Editing a Nanobody Against a Streptomyces Methyltransferase Domain

The target was the methyltransferase type 11 domain-containing protein from Streptomyces.

Target sequence: MTPRYLRNPGEPVYDVDARRYVDVTDARADADLHDVFTDIYRTNRWGSDETRSGPGSELQRMKRVMAQISELVRELGVRSVLDAPCGDFNWMRYVDLHGADYLGGDVVAELVESNRARYRSPGRDFQLLDFTAQPVPRVDLILCRDALVHFSYQHVVEALTRFRESGSRYLLTTTFFGTPANTDILTGWWRPINLRLAPFGLPEPLRVIGDDESDDFYEDKALALWDLGQIPARFPGYEPAAAESGSLGA

Starting nanobody, numbered straight along the chain: EVQLAESGGGLVEPGGSLRLSCAASGRLFGFYRVGWGRQAPGKQRELVATIEIGGGTKYVDSVKGRFTISRDNAKNTVYLQMNSLKPEDTAVYYCNAKSMGPPAKGVDSWGQGTQVTVSS

Backbone model:
């Protein structure tokens, strides 16, 4: 089995058994996104008591965003949507996709299984998906909300690379345009990220949807739309690994 | 987990200045969102300033332009420079660190507090 996740030199490793980060000079084990985010989900460490997907998923705060996503799907003629990560599917079930097919992806198997049991229907399905490591399904629109802010630079690059390689047309994803400089983190942590700044350097987005959560000083939070053909194919200093050939089934 | 120890409080005249310091411990402190809260007599503790790991700062309106938060990750230290102090700023000031990752994301750590008194 070839290691997929590449850590920066000297970066500590999350030990799921000890439930803490440790310095390991001999270990080559990477933190698997599945292990990290499953542990967070099971312990409710996102800080949302109602969804375990995080405070940004609360339905009452999403009404404006939901309407703007629905309008965007219509205006762009989107016929297929990948929602990755889909979380508990708390808010997207209320978004009118105008007949577009929906696929929810997540690394947390328990969420995928629950969503399939509760919400699967014609034109709507869910699957286990690590979009940093696995081939991403080809769709018209990838929605990636509140995810990259939890990723190290390397994992952000992996995700953007898999999105671009999928052959999908559009990416709608979280960014904070007021953030003056990016900072790297350990995957599983959180910080605002400005995708237009180094090391990512994405161009001006096609559209911007306000996604602010005024209670926490993050009024610059947005969902921004890019054509995937316009995002960089390479990120100097951060080379993606080859995508894994993996099962996408739960 | 982090441990926080404040210093720099004291008695000051209106219009004066104080600089609070917070010494932090913990191997991942550099990834925490840090801040300063205060608790005036008879009131609940409230955050008044925060600073993200990347240096972005936020302030409540009552202290904007007068208070400046900063951090020095190499020294594991957080500062609050308080200028143009008013009697309304009288409170116990607490250093705050919020974990933004596992295992305890969202959990706040607070220091012991340092008294700031602004007397006319």
């Amino acid at each position: 089995m070839t290691p997929r996740y590449l850590r920066n030199p000297g970066e500590p490793v999350y030990d799921v058994d000890a439930r803490r980060y440790v310095d390991v000079t001999d270990a080559r084990a990477d933190a698997d996104l599945h292990d990290v985010f499953t542990d967070i989900y099971r312990t409710n460490r996102w800080g949302s008591d109602e969804t375990r997907s995080g405070p940004g998923s609360e339905l009452q705060r999403m009404k404006r965003v939901m309407a703007q996503i629905s309008e965007l799907v219509r205006e762009l003629g989107v016929r297929s949507v990948l929602d990755a990560p889909c979380g508990d599917f708390n808010w997207m079930r209320y978004v009118d996709l105008h007949g577009a097919d929906y696929l929810g992806g997540d690394v947390v198997a328990e969420l995928v299984e629950s969503n399939r049991a509760r919400y699967r229907s014609p034109g709507r399905d869910f699957q286990l998906l690590d979009f940093t490591a696995q081939p991403v399904p080809r769709v018209d629109l990838i929605l990636c909300r509140d995810a990259l802010v939890h990723f190290s630079y390397q994992h952000v690059v992996e995700a953007l690379t898999r999105f671009r390689e999928s052959g999908s047309r559009y990416l709608l994803t979280t960014t904070f345009f007021g953030t003056p400089a990016n900072t790297d983190i350990l995957t599983g942590w959180w910080r605002p990220i400005n995708l237009r700044l180094a090391p990512f350097g994405l161009p001006e987005p096609l559209r911007v949807i306000g996604d602010d959560e005024s209670d926490d000083f993050y009024e610059d939070k947005a969902l921004a739309l890019w054509d995937l053909g316009q995002i960089p194919a390479r990120f100097p200093g951060y080379e993606p690994a080859a995508a894994e050939s993996g099962s996408l089934g739960a | 987990e982090v441990q926080l120890a404040e210093s720099g409080g004291g008695l000051v005249e209106p219009g004066g200045s104080l600089r609070l310091s917070c010494a932090a411990s913990g191997r991942l402190f550099g990834f925490y969102r840090v801040g300063w809260g205060r608790q005036a007599p008879g009131k609940q503790r409230e955050l008044v300033a925060t600073i993200e790991i990347g240096g972005g700062t936020k302030y409540v309106d009552s202290v904007k332009g007068r208070f400046t938060i900063s951090r020095d990750n190499a020294k594991n230290t957080v500062y609050l420079q308080m200028n143009s102090l008013k009697p309304e700023d009288t409170a116990v000031y607490y250093c705050n660190a919020k974990s933004m990752g596992p295992p305890a994301k969202g959990v706040d750590s607070w220091g012991q507090g340092t008294q700031v008194t602004v007397s006319s």

The structures were modelled, and whether an edit strengthened, weakened or preserved binding was also judged by computation, not by measurement.

1. The first design carried Met100Gln + Lys105Gly, both in the binder's third loop. Met100 lay against the target's Trp189 and Trp190 and shared a backbone-to-backbone hydrogen bond with Trp190. Lys105 rested on the target's Arg45, Trp46 and Trp190. The pair underperformed the starting design in silico, so the start remained the incumbent. Gln100 kept only Trp190, and Gly105 held nothing steadily. A likely reason is that the two edits together gave up side-chain surface over the tryptophans.

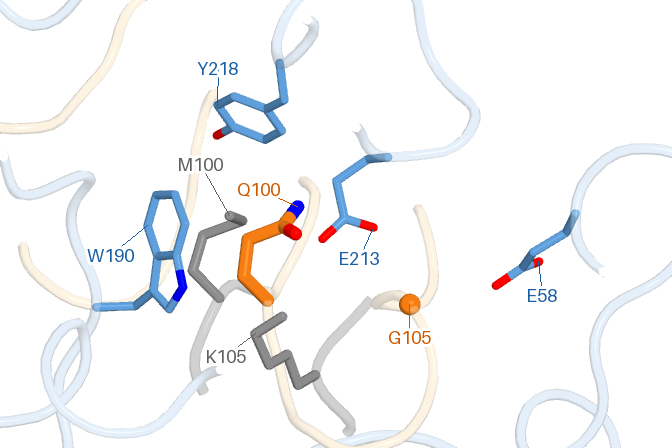
Close-up of Met100Gln + Lys105Gly with the target's Glu58, Trp190, Glu213 and Tyr218; the old side chains are gray, the new ones orange and the target's residues blue. These views use one predicted model apiece and draw its polar contacts as dashes; some don't hold up in repeat predictions, and the text doesn't count them.

2. Next came Phe31Leu + Met100Trp. Phe31, in the first loop, sat against the target's Ile185, Leu186 and Trp189; Met100 had the tryptophan contacts just described. This design was predicted to impair binding, and the incumbent stayed. Leu31 kept only Trp189. Trp100 reached Arg45, Gly188 and Trp189, but its contacts with Trp190, backbone hydrogen bond included, were gone. Perhaps the bulk of tryptophan was too much for position 100, though the pairing leaves that unproven.

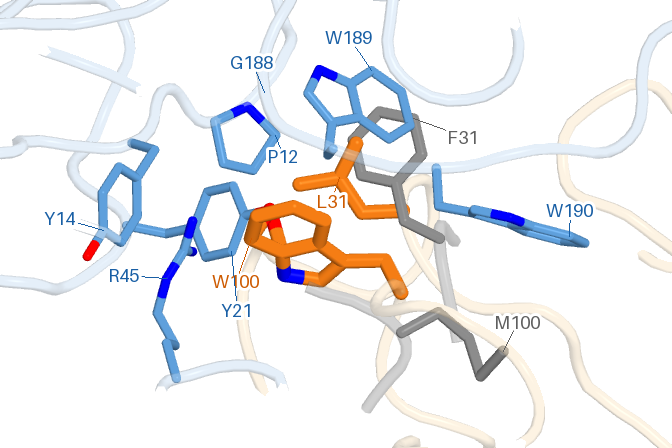
Close-up of Phe31Leu + Met100Trp with the target's Pro12, Tyr14, Tyr21, Arg45, Gly188, Trp189 and Trp190.

3. The third design combined Leu28Phe + Pro103Thr. Leu28, in the first loop, touched the target's Tyr21, Leu186 and Trp189. Pro103, in the third, made a hydrogen bond to Arg45 through its own backbone. Again the design underperformed the incumbent in silico and was set aside. Phe28 swung to Pro12 and Tyr21, while Thr103 found no lasting partner. The loss of the Arg45 contact may have contributed, but the two edits cannot be separated.

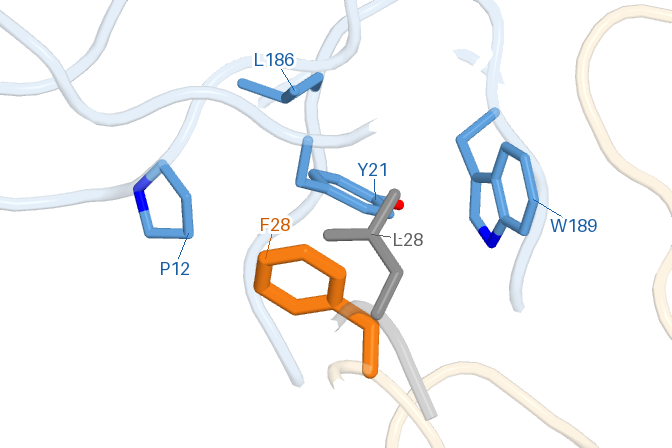
Close-up of Leu28Phe with the target's Pro12, Tyr21, Leu186 and Trp189.

4. Then Gly54Arg + Lys105Asp. Gly54, in the second loop, only brushed the target's Thr183, whereas Lys105 lay along Arg45, Trp46 and Trp190. Binding was predicted to be impaired by a wide margin, and the incumbent held. The model gave no pose reliable enough to read, so the contacts cannot say which edit did the harm, or how.

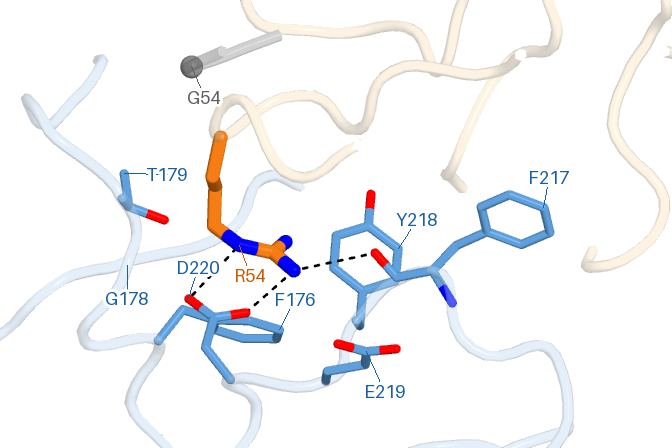
Close-up of Gly54Arg with the target's Phe176, Gly178, Thr179, Phe217, Tyr218, Glu219 and Asp220.

5. A single edit followed, Gly101Leu, in the middle of the third loop. Gly101 had no side chain to offer and merely grazed the target's Gly188 and Trp189. In silico, the leucine design underperformed badly, leaving the incumbent in place. No trustworthy pose came with it. One inference is that leucine was too large for the little room beside Trp189.

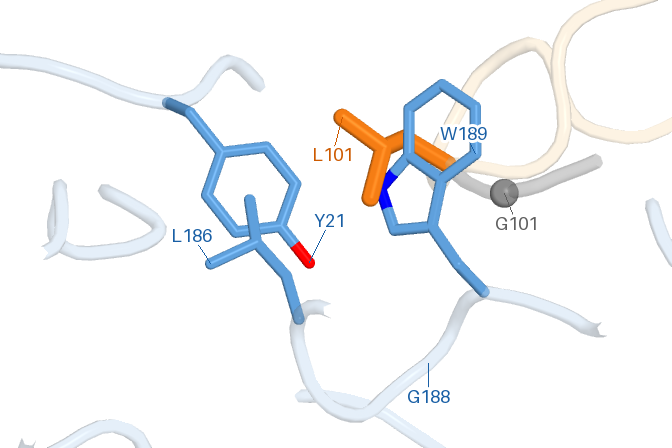
Close-up of Gly101Leu, laid onto the earlier design's pose, with the target's Tyr21, Leu186, Gly188 and Trp189.

6. Leu28 returned, this time alone, as Leu28Tyr. The leucine still touched Tyr21, Leu186 and Trp189 on the target. The prediction was about level with the incumbent, which was therefore kept. Tyr28 stayed against Tyr21 and added a side-chain hydrogen bond to that residue's backbone, but gave up Leu186 and Trp189. The new polar contact probably offset the lost greasy ones.

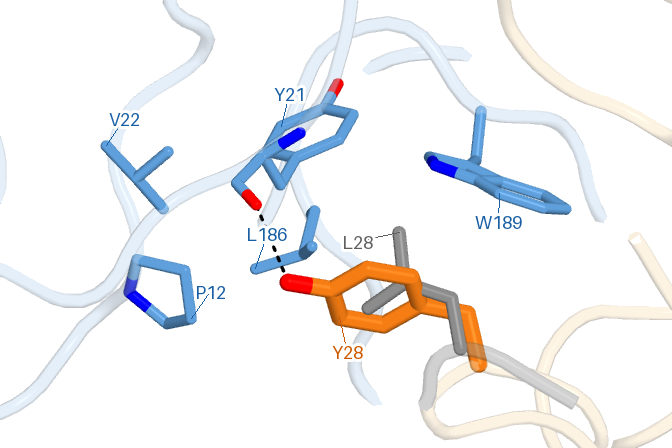
Close-up of Leu28Tyr with the target's Pro12, Tyr21, Val22, Leu186 and Trp189.

7. The seventh design paired Phe31Ala + Lys105Trp. Phe31 covered Ile185, Leu186 and Trp189; Lys105 covered Arg45, Trp46 and Trp190. Together the edits were predicted to improve binding, and this design became the new incumbent. Ala31 touched Tyr21 and Trp189, while Trp105 lay against Trp46, His150 and Trp190. With the pose slightly moved, the binder's Arg33 also formed a salt bridge with the target's Asp216. Trp105 plausibly helped by setting an aromatic ring among aromatic neighbors, but the credit belongs to the pair.

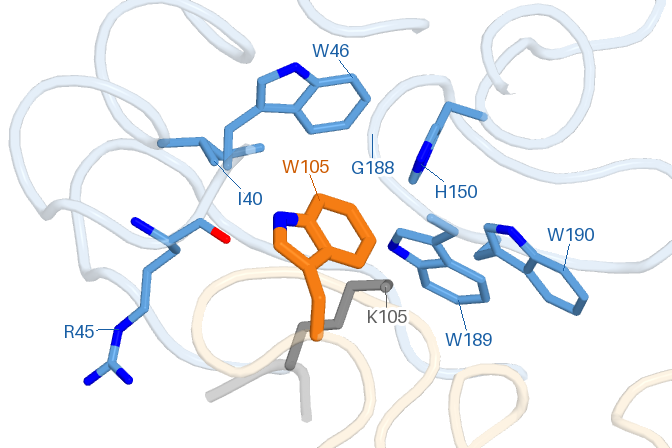
Close-up of Lys105Trp with the target's Ile40, Arg45, Trp46, His150, Gly188, Trp189 and Trp190.

8. Position 101 was tried again, now as Gly101Ala. In the incumbent, Gly101 still made only glancing contact with Gly188 and Trp189. The alanine design outperformed the incumbent in silico and replaced it. Ala101 now rested on Trp189, at the cost of Ala31's contact with Tyr21. Since this edit stood alone, the predicted gain is its own: a single methyl group was apparently enough to meet the tryptophan without crowding it.

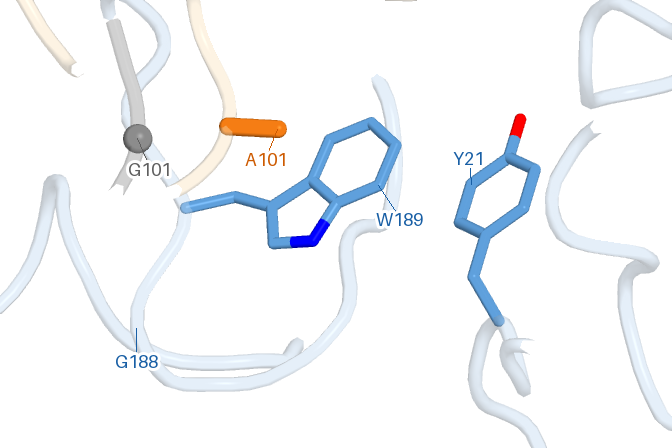
Close-up of Gly101Ala with the target's Tyr21, Gly188 and Trp189.

9. Gly30Asn + Gly54Tyr came next. Gly30, in the first loop, made a backbone hydrogen bond to the target's Glu11, and Gly54 skimmed Thr183. The design underperformed in silico, and the incumbent was retained. Tyr54 did settle against Thr183, but Asn30 lost the hydrogen bond. Elsewhere, the binder's Glu52 let go of Pro192 and its Pro103 let go of Arg45. The new contact may simply not have paid for those losses.

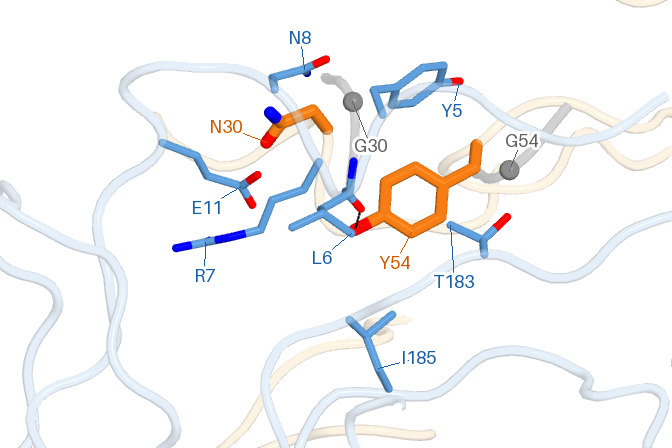
Close-up of Gly30Asn + Gly54Tyr with the target's Tyr5, Leu6, Arg7, Asn8, Glu11, Thr183 and Ile185.

10. Three edits arrived together: Arg33Ser + Thr50Arg + Ile53Leu. Arg33 made side-chain hydrogen bonds to the backbone of Asp216 and to Tyr218, and lay against Tyr218. Thr50, in the second loop, sat on Phe217; Ile53, nearby, lightly touched Leu6, Thr183 and Ile185. The trio was predicted to impair binding, so nothing was carried forward. Arg50 still covered Phe217 and Leu53 made only slight contacts, but Ser33 was left with a faint touch on Tyr218. Losing arginine's charge and reach is the likeliest cause, though not an isolated one.

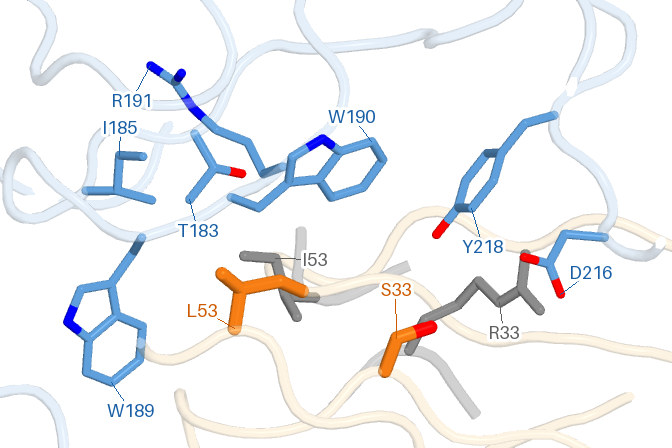
Close-up of Arg33Ser + Ile53Leu with the target's Thr183, Ile185, Trp189, Trp190, Arg191, Asp216 and Tyr218.

11. Ile53Arg was then tested by itself. The isoleucine had only those light contacts with Leu6, Thr183 and Ile185. Even so, the arginine design underperformed the incumbent by a large margin in silico and was dropped. Arg53 lay across Trp189, and the pose moved. A charged side chain may suit this largely apolar spot poorly, but the contacts alone do not account for so large a drop.

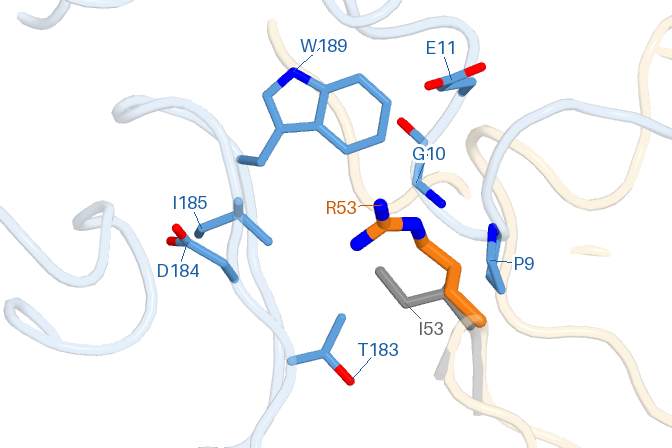
Close-up of Ile53Arg with the target's Pro9, Gly10, Glu11, Thr183, Asp184, Ile185 and Trp189.

12. Pro103Ser was another single edit. In the incumbent, Pro103 rested against the target's Arg45. Binding was predicted to be impaired, and the proline stayed. Ser103 made no steady contact, although the binder's Gly30 picked up a backbone hydrogen bond to Asn8. Serine, smaller and more polar, probably could not replace the proline's surface against Arg45.

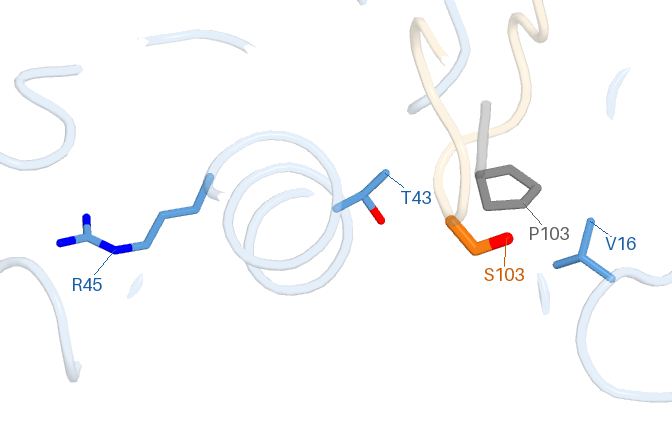
Close-up of Pro103Ser with the target's Val16, Thr43 and Arg45.

13. The same proline changed again in Gly54Tyr + Pro103Glu. Gly54 grazed Thr183, and Pro103 leaned on Arg45. This design underperformed heavily in silico, and the incumbent survived. Tyr54 gained Thr183 and Pro192, yet Glu103 held no steady contact, even with a positively charged arginine in the neighborhood. The contacts show what was lost at 103, but not why the predicted penalty was so large.

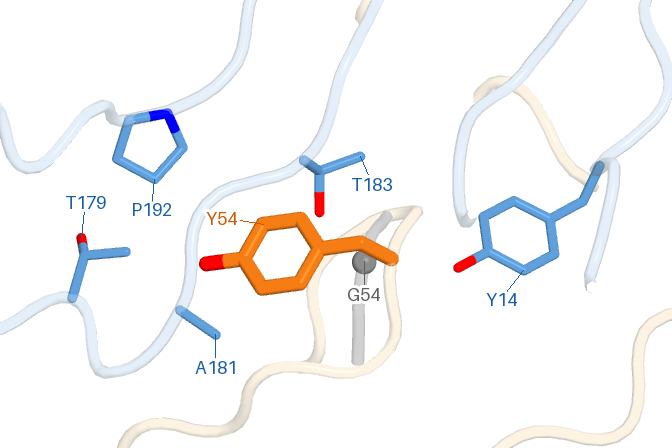
Close-up of Gly54Tyr with the target's Tyr14, Thr179, Ala181, Thr183 and Pro192.

14. Three neighbors in the third loop changed at once: Met100Glu + Ala101Val + Pro102Thr. Met100 lay on Trp190 and kept its backbone pairing there, Ala101 touched Trp189, and Pro102 sat against Gly188 and Trp189. The predicted impairment was large, and the incumbent stood. With no dependable pose, the contacts could not divide the blame among the three.

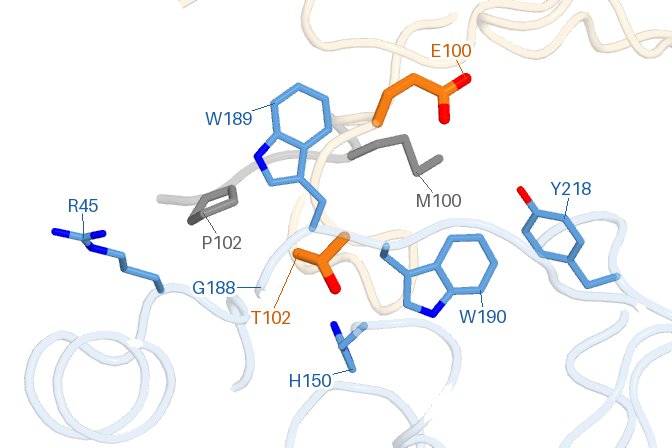
Close-up of Met100Glu + Pro102Thr, laid onto the earlier design's pose, with the target's Arg45, His150, Gly188, Trp189, Trp190 and Tyr218.

15. Pro102Leu followed on its own. The proline still rested on Gly188 and Trp189. The leucine design underperformed in silico and was not kept. Leu102 turned to the target's Ile40 and abandoned both earlier partners. Leucine is greasy too, so a likely difference is its looser, more flexible shape beside Trp189.

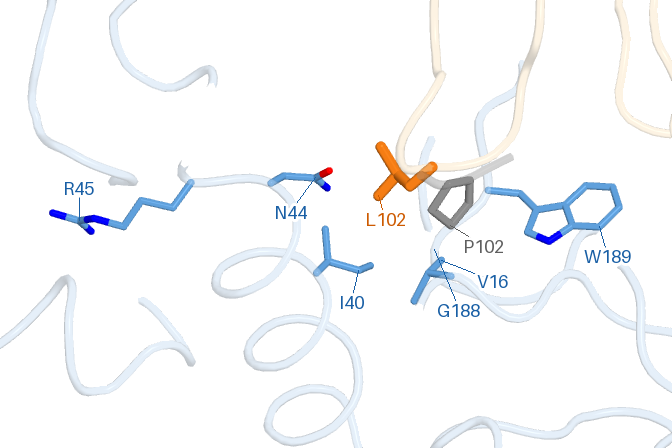
Close-up of Pro102Leu with the target's Val16, Ile40, Asn44, Arg45, Gly188 and Trp189.

16. Next, Leu28Ser + Ile53Phe + Lys98Arg. Leu28 by now only grazed Glu11, Ile53 kept its light contacts, and Lys98, at the base of the third loop, formed a salt bridge with Asp216. The trio was predicted to impair binding severely, and the incumbent remained. Phe53 pressed on Leu6, Arg7 and Ile185, and Arg98 paired with Asp215 instead. The binder sat in a different pose, so no single edit can be held responsible.

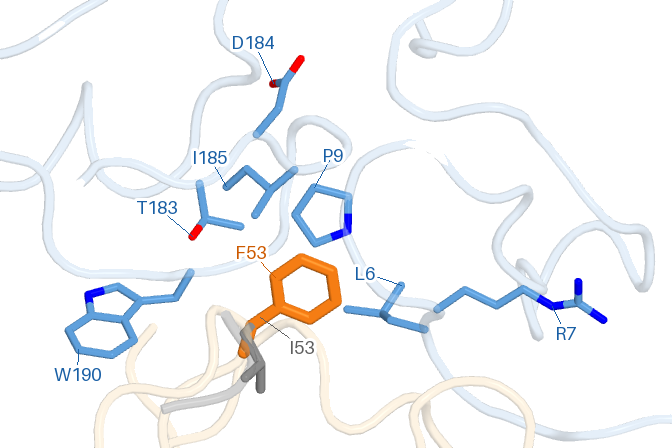
Close-up of Ile53Phe with the target's Leu6, Arg7, Pro9, Thr183, Asp184, Ile185 and Trp190.

17. Last came Leu28Asp + Gly56Tyr + Lys58Arg. Leu28 just grazed Glu11; Gly56, in the second loop, touched nothing steadily; Lys58, close by, lay on Phe217 and formed a salt bridge with Asp220. The design outperformed the incumbent in silico and took its place. Asp28 made no lasting contact. Tyr56 made a side-chain hydrogen bond to the backbone of Gly178 and lay on Pro180. Arg58 kept both of lysine's partners and added Thr179, Tyr218 and the backbone of Phe217. The new contacts point to Tyr56 and Arg58, but the three edits were never separated.

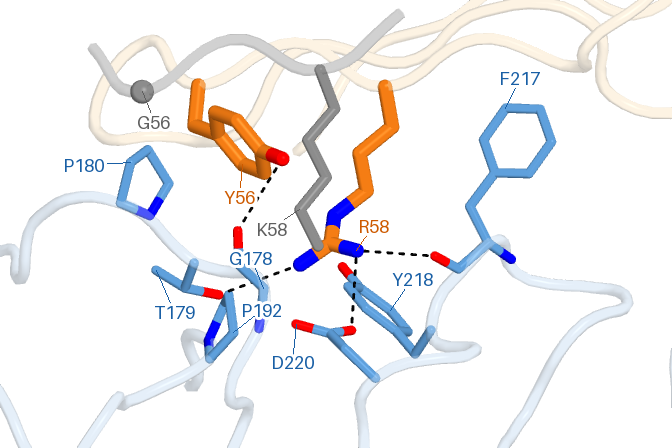
Close-up of Gly56Tyr + Lys58Arg with the target's Gly178, Thr179, Pro180, Pro192, Phe217, Tyr218 and Asp220.

That last design was the overall best, predicted to bind far better than the start. It carried Leu28Asp, Phe31Ala, Gly56Tyr, Lys58Arg, Gly101Ala and Lys105Trp.

Best design: EVQLAESGGGLVEPGGSLRLSCAASGRDFGAYRVGWGRQAPGKQRELVATIEIGGYTRYVDSVKGRFTISRDNAKNTVYLQMNSLKPEDTAVYYCNAKSMAPPAWGVDSWGQGTQVTVSS

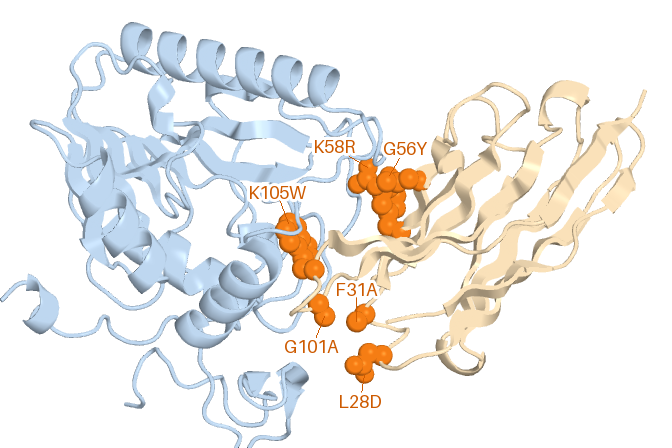
The whole complex, with the target in pale blue, the binder in pale orange and the side chains that differ from the start as orange spheres.

So what does this target want from a binder? In the third loop, the predictions favored a close fit to Trp189 and Trp190. Position 101 wanted something very small: alanine alone helped, and leucine alone hurt badly. Prolines were favored at 102 and 103, where every replacement tried came out worse, including one single edit at each. Methionine was the safest choice at 100, and tryptophan looked promising at 105, though those positions were only ever edited in company.

Around the target's acidic and aromatic patch, the predictions favored positive charge: Arg33 and Lys98 facing Asp216, and Arg58 facing Asp220, with Tyr56 beside it on Pro180. The evidence for arginine at 33 and 58 and tyrosine at 56 comes from combined edits. Isoleucine was best left at 53, where arginine alone was costly. Position 28 looked tolerant, since tyrosine there changed little.

What to avoid, on these predictions, is bulk at 101, charge at 53, and the loss of the prolines at 102 and 103. Filling Gly54 also deserves caution: it never accompanied a gain, even when tyrosine found new contacts, although it was never tried alone.